The target is a DUF552 domain-containing protein from a Candidatus Bathyarchaeota archaeon, and the sequence used here may be a single domain of it.

Target sequence: MNEVESKRILSKLQRKYPKKDGWAIQPREGKDKKKPDYLVERRNEANALERVVVDARPLKRITDKDVTRLNTFARNMAGGRSRILGKVFAVPNGVNAEELPKGIIVLFYEPDAPIVETPQIEAVAV

Starting binder, a 94-residue minibinder: DEEYERNARRYLRFEAAYRRLMRRPRASLGEIMELADEAYALGNWFLTNKPPRNPRDRRRLERYLDGAQERLSEVERRLVEERRRERRRRGRRR

A model of the two together, with the target as the first chain:
Amino acid sequence: MNEVESKRILSKLQRKYPKKDGWAIQPREGKDKKKPDYLVERRNEANALERVVVDARPLKRITDKDVTRLNTFARNMAGGRSRILGKVFAVPNGVNAEELPKGIIVLFYEPDAPIVETPQIEAVAV
Amino acid sequence: DEEYERNARRYLRFEAAYRRLMRRPRASLGEIMELADEAYALGNWFLTNKPPRNPRDRRRLERYLDGAQERLSEVERRLVEERRRERRRRGRRR
């Protein structure tokens, strides 16, 4: 994932989880494979952690293995007095988001790769 | 699945404990916190584990997840309320 796509994902996360509402967005530190690409969290009035885990890999489709991976991130972040409020896939526009389990949110972003369209028959590109 | 049935029974016990505590006009912070901790564990478990294959069990899991989350929100509000009452009582005992 390049810097342009990372900035677009971060911008969408900031709109959904604004700092003014107490949210902090934490990109993954280093290469800890047990942590999600982003952890979004805040403390509520009961002094409990409210957390959202974000998997931001540029998937072409969301598979059962991807869902299991996201659930594992959520489970790893669910210790103590914490409440998982969301499980998020950040994927490129056009990825199929139907038939996902309850509690999964899909966040679409514009990829930085050129959009390759099927050519119209009026002209043939080489 | 044995783990799913264990957590389903755990949810029913939590729901009963929730009803008993929330009917009371006052409850200790410890009692409310124990109930909250149970709700955190249940809500997180139902949210982070694979849904059952059986459609009937899947619908039950979804009900229990929604129930745990809703009741947890109420327990959190109750915890904040009782903390405020305890602060006022301490202020009066001076």

The site spans the target's strand and loop residues from N44 to E50, a helix bearing A74 and R75, the stretch from R81 to K87, and a loop at K102. The binder meets it with its second and third helices. All structures and effects on binding here are computed, reflecting a prediction model's judgment of the interface rather than any measurement. Mutations always refer to the binder, and each variant is compared with the baseline, the best design so far, which it replaces only if predicted to improve on it.

## Positions 69 and 84

Q69->Y with R84->E: a far worse binder, by prediction. On helix 3, Q69 hydrogen-bonds through its backbone to target R83. Tyrosine instead lies against that arginine and bonds to the backbone of target I84. Position 84 has no lasting contact as either residue. The new contacts look reasonable, so they leave the loss unexplained.

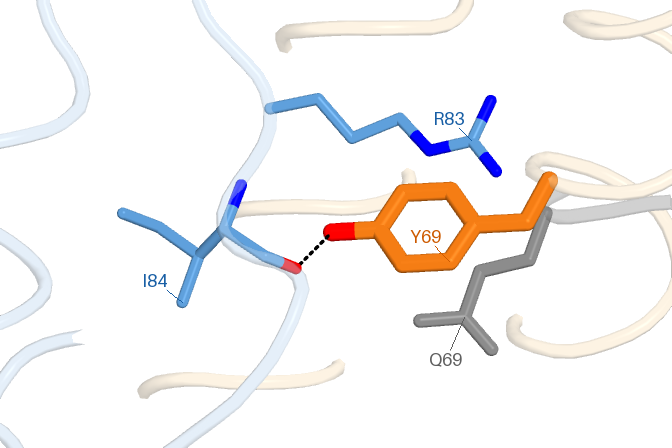
Q69->Y beside target R83 and I84, with the old side chain gray, the new one orange and target residues blue. The close-ups each come from a single predicted structure, whose polar contacts are dashed; the text counts only contacts that most of the models share.

## Positions 37 and 40

Relative to the baseline, D37->E with Y40->W seems, in the model, to disfavor complex formation. On helix 2, the longer glutamate keeps the salt bridge to target R81 but no longer packs against it. Tryptophan covers target A48, R81 and R83, as tyrosine does. Binder Q69 and S73 both lose their hydrogen bonds to target R83, suggesting that the added bulk unsettles the neighboring helix.

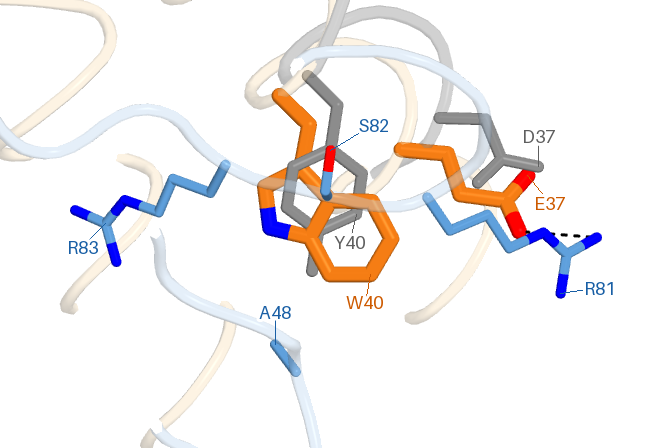
Y40->W and D37->E with target A48, R81, S82 and R83.

## Positions 33, 44 and 48

For M33->E, N44->Q and T48->Q together, the model expects binding to fall sharply, and it cannot place the binder reliably. In the baseline, M33 rests on target R81, T48 sits against target A74 and R75, and binder N44 hydrogen-bonds to the backbone of target S82 and I84. Backbone partners offer little give, so a longer amide may overshoot them, though any of the three could be responsible.

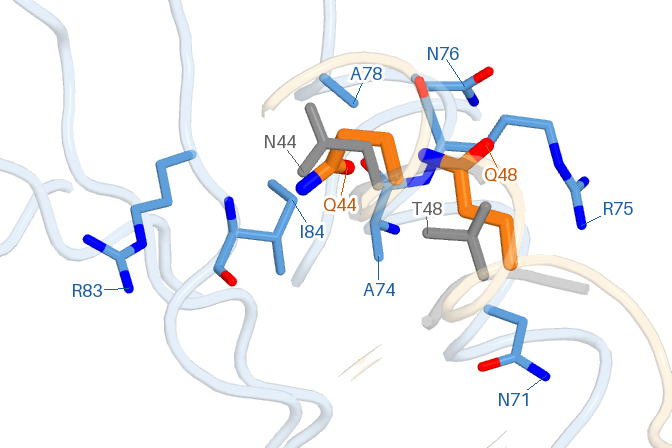
N44->Q and T48->Q laid onto the baseline pose, near target A74, R75, A78 and I84.

## Positions 33 and 47

If the binder takes on M33->L and L47->F, its engagement with the target is predicted to be enhanced. Leucine keeps the contact with target R81. At 47, on helix 2, phenylalanine retains the packing on target I84 and K87 and the backbone hydrogen bond to K87, and also reaches L85, G86 and G103. Glycines leave room for a flat ring to lie close to the backbone, which plausibly explains the gain, although the two mutations are not tested apart. Both enter the baseline.

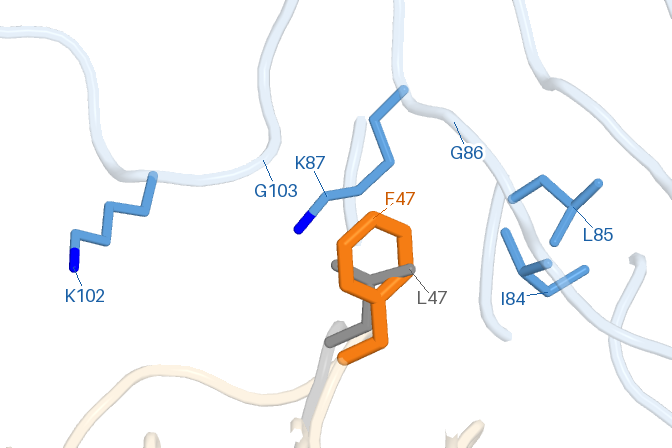
L47->F among target I84, L85, G86, K87 and G103.

## Positions 40, 47 and 83

Introduced into the baseline, Y40->L, F47->H and R83->Q produce a large predicted loss in binding. Leucine gives up target A48 and S82, while the smaller, more polar histidine ring loses L85 and G103. Binder R83, on helix 3, hydrogen-bonds to the backbone of target A46, a link that glutamine does not make. L33 also leaves target R81. A new bond from Q69 to the backbone of target I84 apparently cannot offset this thinner interface.

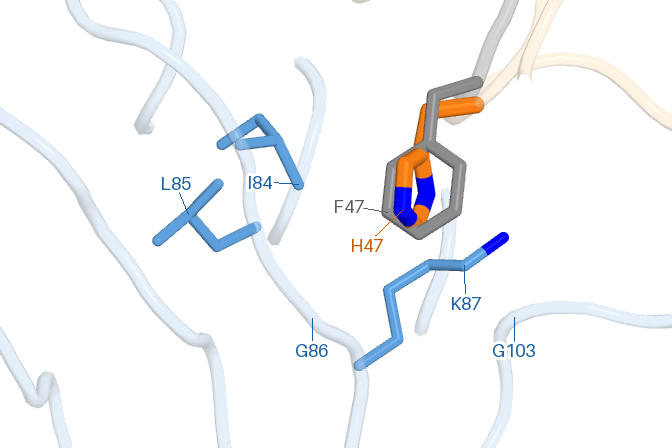
F47->H with target I84, L85, G86, K87 and G103.

## Positions 48 and 79

T48->L with L79->S: a worse binder, as modelled. Leucine at 48 keeps threonine's contacts with target A74 and R75 and adds I84. Position 79 only grazes target A46 before and after, but nearby binder R83 loses its bond to the A46 backbone. The cost may lie at that end of helix 3, where serine is a poorer helix former than leucine.

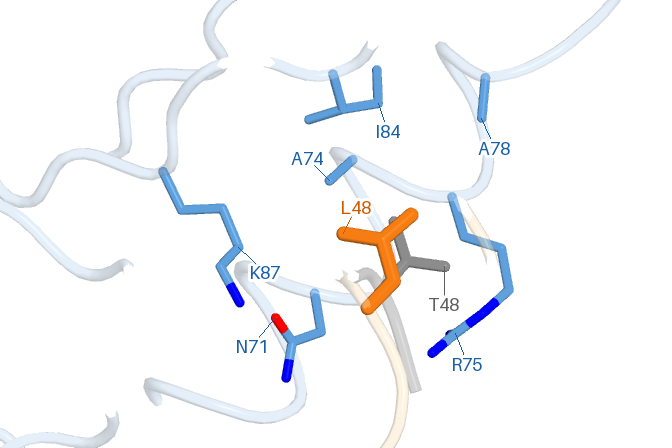
T48->L with target A74, R75 and I84.

## Positions 37, 40 and 62

Compared with the baseline, D37->I, Y40->E and E62->R are predicted to strongly disfavor complex formation, leaving the binding pose uncertain. Isoleucine cannot replace the salt bridge from D37 to target R81, and glutamate lacks the ring that covers target A48 and R81 to R83. On helix 3, arginine puts a positive charge where E62 pairs with target K102. Each is a plausible liability.

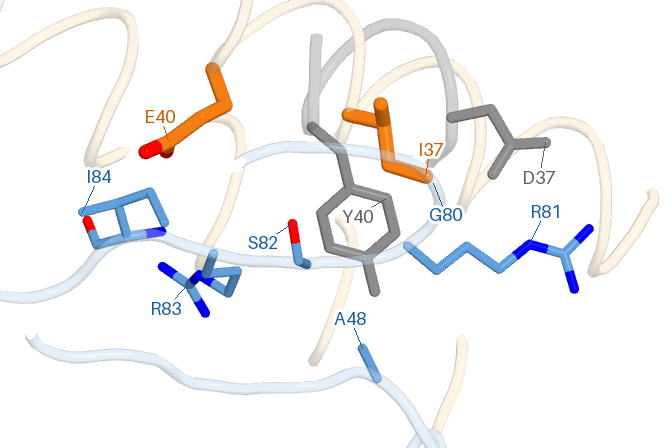
Y40->E and D37->I laid onto the baseline pose, near target A48 and R81 to R83.

## Positions 69, 72 and 83

With Q69->E, L72->Y and R83->Y, the model expects binding to fall. Tyrosine at 72 keeps leucine's packing on target R83 and adds a hydrogen bond, but Q69's backbone bond to that arginine goes, as does the bond from binder S73. Tyrosine at binder position 83 drops the link to target A46. The added bond seems a poor trade for those lost.

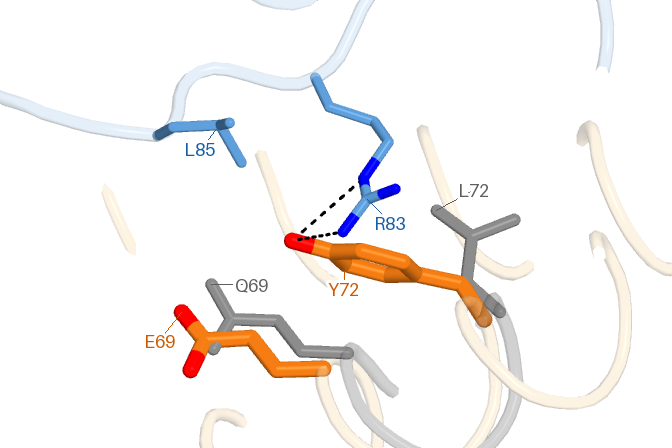
L72->Y and Q69->E with target R83 and L85.

## Positions 13, 62 and 73

Should the binder adopt R13->A, E62->Y and S73->D, its modelled engagement will likely be enhanced. Aspartate at 73 turns a hydrogen bond with target R83 into a salt bridge. Tyrosine at 62 gives up the salt bridge to target K102 but still packs on it, as a ring can along a lysine's aliphatic stem. Position 13, on helix 1, makes no sustained target contact. The new charge pair is an appealing explanation, though it is not isolated. All three join the baseline.

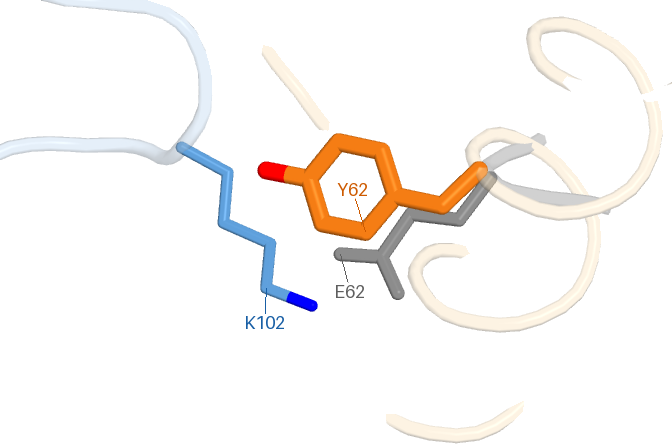
E62->Y beside target K102.

## Positions 40, 44 and 84

In this baseline, Y40->E, N44->R and R84->H produce a steep drop in predicted binding. Glutamate touches only target S82, abandoning A48, R81 and R83. Arginine at 44 keeps the bond to the S82 backbone but loses the one to I84 and the packing on A78, suggesting that the compact asparagine fits better. Histidine loses a faint contact with target E45, and Q69 lets go of target R83.

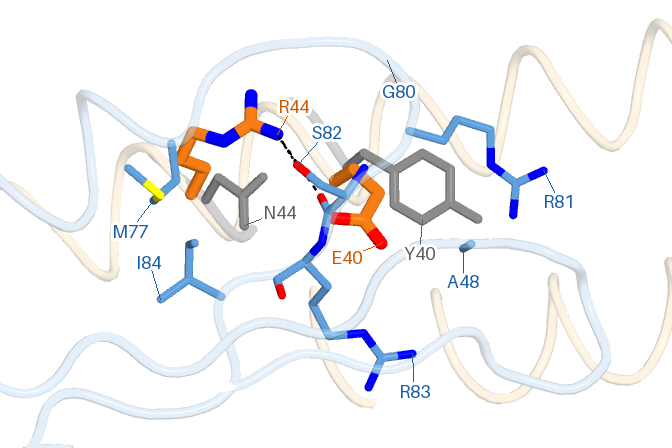
Y40->E and N44->R with target A48 and R81 to I84.

## Positions 37, 72 and 80

D37->N, L72->H and V80->A: a much worse predicted binder, with no dependable pose. Asparagine keeps aspartate's shape but removes the charge that pairs with target R81. Histidine puts a polar ring where leucine lies against target R83, and alanine shortens the side chain resting on target E45 and A46. Their separate costs cannot be told apart.

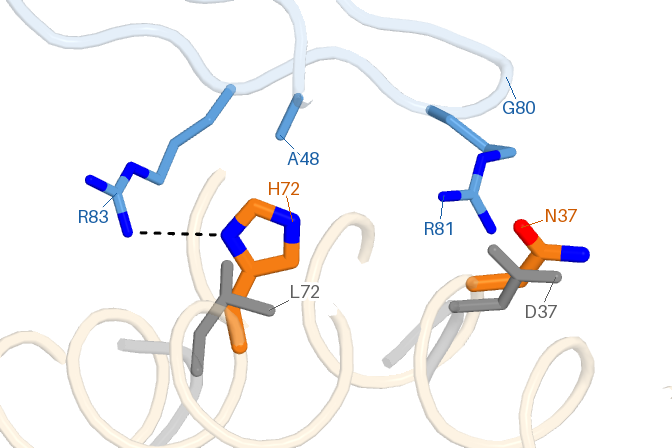
L72->H and D37->N near target R81 and R83.

## Positions 40, 62 and 72

Against the baseline, Y40->F, Y62->F and L72->I appear to heavily disfavor the computed complex, which no longer has a trustworthy arrangement. The mutations only remove hydroxyls from the rings facing target R81 and K102 and move a branch point beside target R83. Neither tyrosine shows a hydrogen bond to the target, so the contacts do not explain such a large effect.

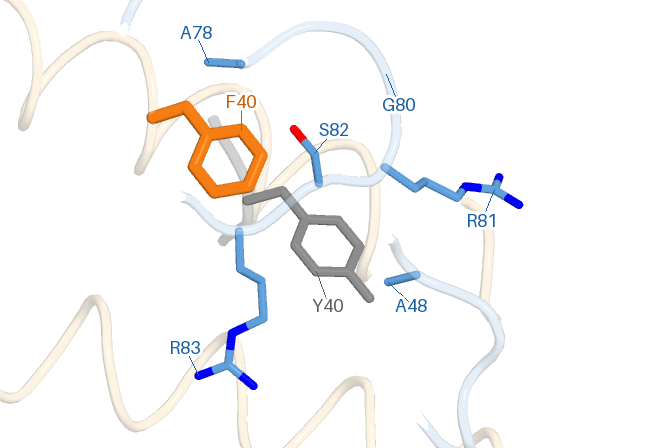
Y40->F laid onto the baseline pose, near target A48 and R81 to R83.

## Positions 76 and 79

For E76->R with L79->I, binding is expected to fall a long way. On helix 3, E76 bonds to target N44, packs on A46 and pairs with target R83, while sitting near the like-charged E50. Arginine gains salt bridges to target E45 and E50 but brings its positive charge close to target R83. Q69 loses its bonds to that arginine, and V80 comes off A46. Isoleucine at 79 remains marginal. Complementing the target's arginine appears to matter more than complementing its acids.

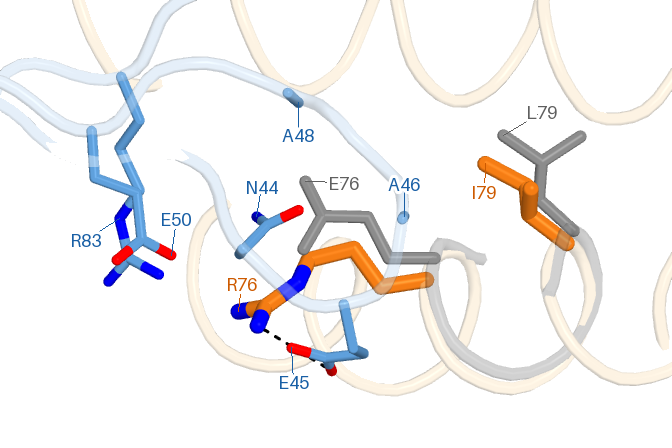
E76->R and L79->I with target N44, E45, A46, E50 and R83.

## Positions 37, 40 and 72

If the binder takes on D37->Q, Y40->N and L72->E, the model indicates badly impaired engagement. Glutamine only brushes target R81, and L33 loses it too. Asparagine trades the tyrosine's broad packing for a bond to the backbone of target S82. Glutamate at 72 forms a salt bridge to target R83, but E76 loses its own and Q69 loses a hydrogen bond there. The extra acid may simply displace existing partners while R81 goes uncovered.

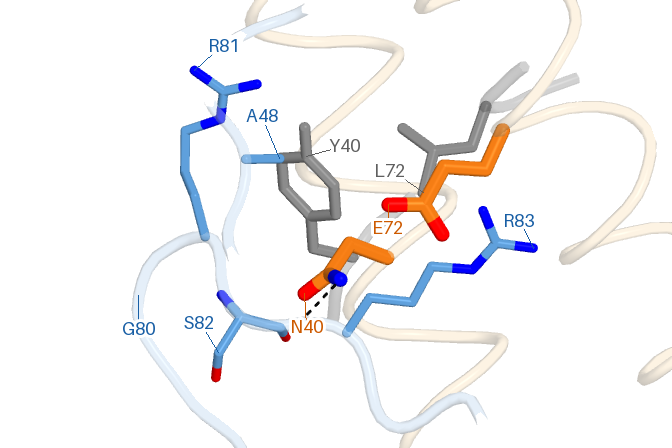
Y40->N and L72->E with target A48, R81, S82 and R83.

## Positions 33, 73 and 77

Added to the baseline, L33->R, D73->S and R77->E produce a large computed loss in binding and no settled pose. Arginine at 33 would face target R81, like charge to like, and serine removes the salt bridge to target R83. Position 77 has no persistent contact in the baseline. Earlier designs dock with S73, so that reversion alone seems an unlikely cause.

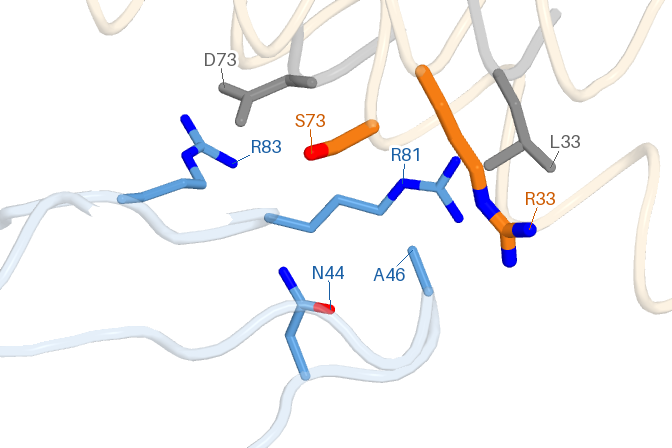
L33->R and D73->S laid onto the baseline pose, near target R81 and R83.

## Positions 40 and 69

Y40->R with Q69->E: essentially no change in predicted binding. Arginine packs along target R81, S82 and R83 despite their net positive charge, perhaps because its long stem and flat end can stand in for a ring. Glutamate at 69 keeps only a glancing contact with target R83. L33's packing and E76's salt bridge also lapse, so these contacts seem dispensable here. With no gain, the baseline stays.

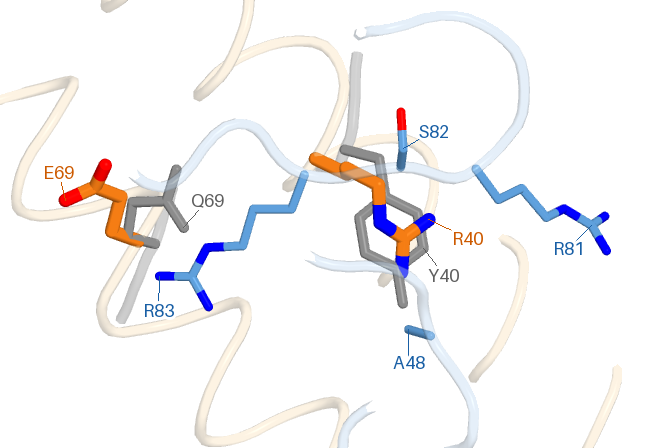
Y40->R and Q69->E with target A48, R81, S82 and R83.

## Positions 33, 76 and 84

Relative to the baseline, L33->A, E76->Q and R84->A look strongly unfavorable to the modelled complex, and the binder's placement becomes unreliable. The alanines shorten side chains that rest on target R81 and skim target E45. Glutamine could still hydrogen-bond to target N44, but it removes negative charge near target R83, which may matter even without a direct salt bridge.

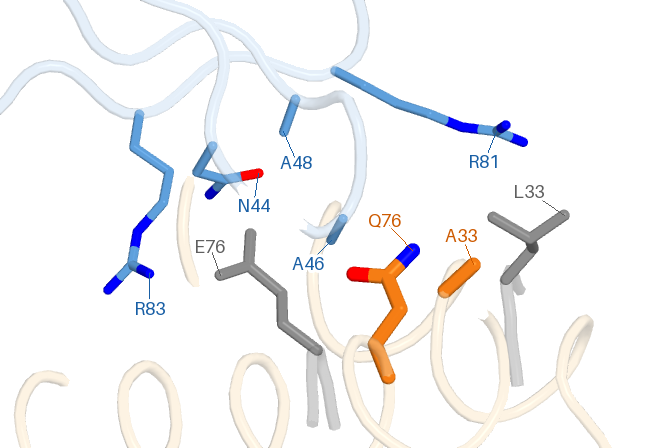
E76->Q and L33->A laid onto the baseline pose, near target N44, A46, R81 and R83.

## Positions 62 and 76

For Y62->I with E76->L, the model expects binding to fall severely and finds no convincing pose. Isoleucine removes the ring against target K102. Leucine can neither bond to target N44 nor pair with target R83. Every replacement of E76 accompanies a large predicted loss, which suggests that the acid matters, though it is never mutated alone.

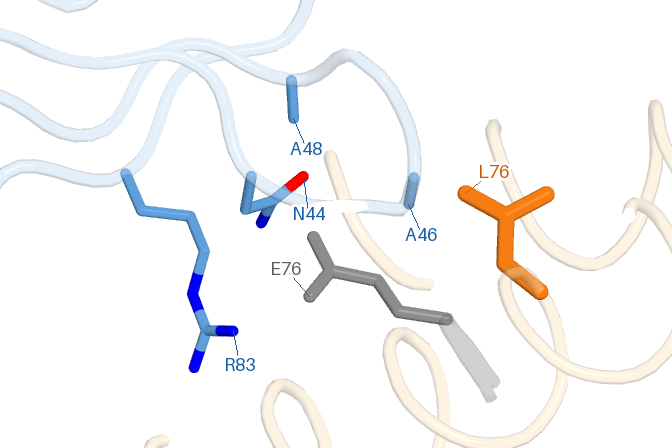
E76->L laid onto the baseline pose, near target N44, A46 and R83.

## What the target asks of a binder

The best design carries R13->A, M33->L, L47->F, E62->Y and S73->D. It is predicted to bind better than the starting design, with a confidently modelled interface.

Final sequence: DEEYERNARRYLAFEAAYRRLMRRPRASLGEILELADEAYALGNWFFTNKPPRNPRDRRRLYRYLDGAQERLDEVERRLVEERRRERRRRGRRR

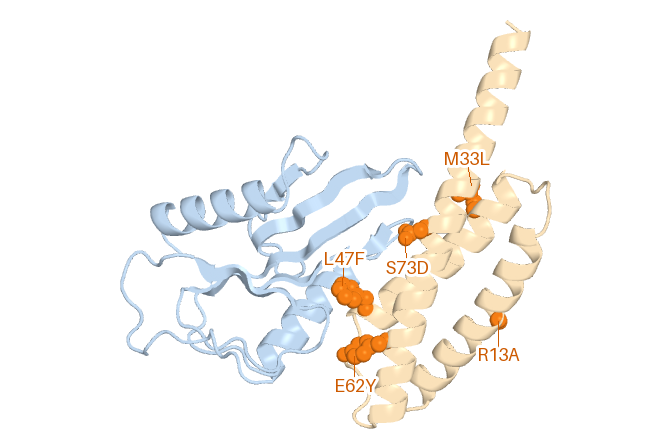
The final complex, with the target pale blue, the binder pale orange and side chains that differ from the start as orange spheres.

The predictions favor a binder that gives the target's two central arginines both packing and opposite charge: L33 and D37 for target R81, and L72, D73 and E76 for target R83. Binder position 40 lies across both and appears to need a long, flat side chain, with tyrosine retained and arginine tolerated alongside Q69->E.

Along helix 2, the predictions favor the compact N44 against the backbone of target S82 and I84, phenylalanine at 47 over target I84 to K87 and G103, and T48 against A74 and R75. On helix 3, the preferred design has Y62 on target K102, with V80 and binder R83 holding the target's A46 loop.

The modelled results argue against removing the charge at binder positions 37 or 76, shrinking 40, lengthening 44, or chasing target E45 and E50 with a positive charge that also sits beside target R83. A new contact often comes at the expense of existing ones, and because every variant combines mutations, these single-position preferences remain inferences.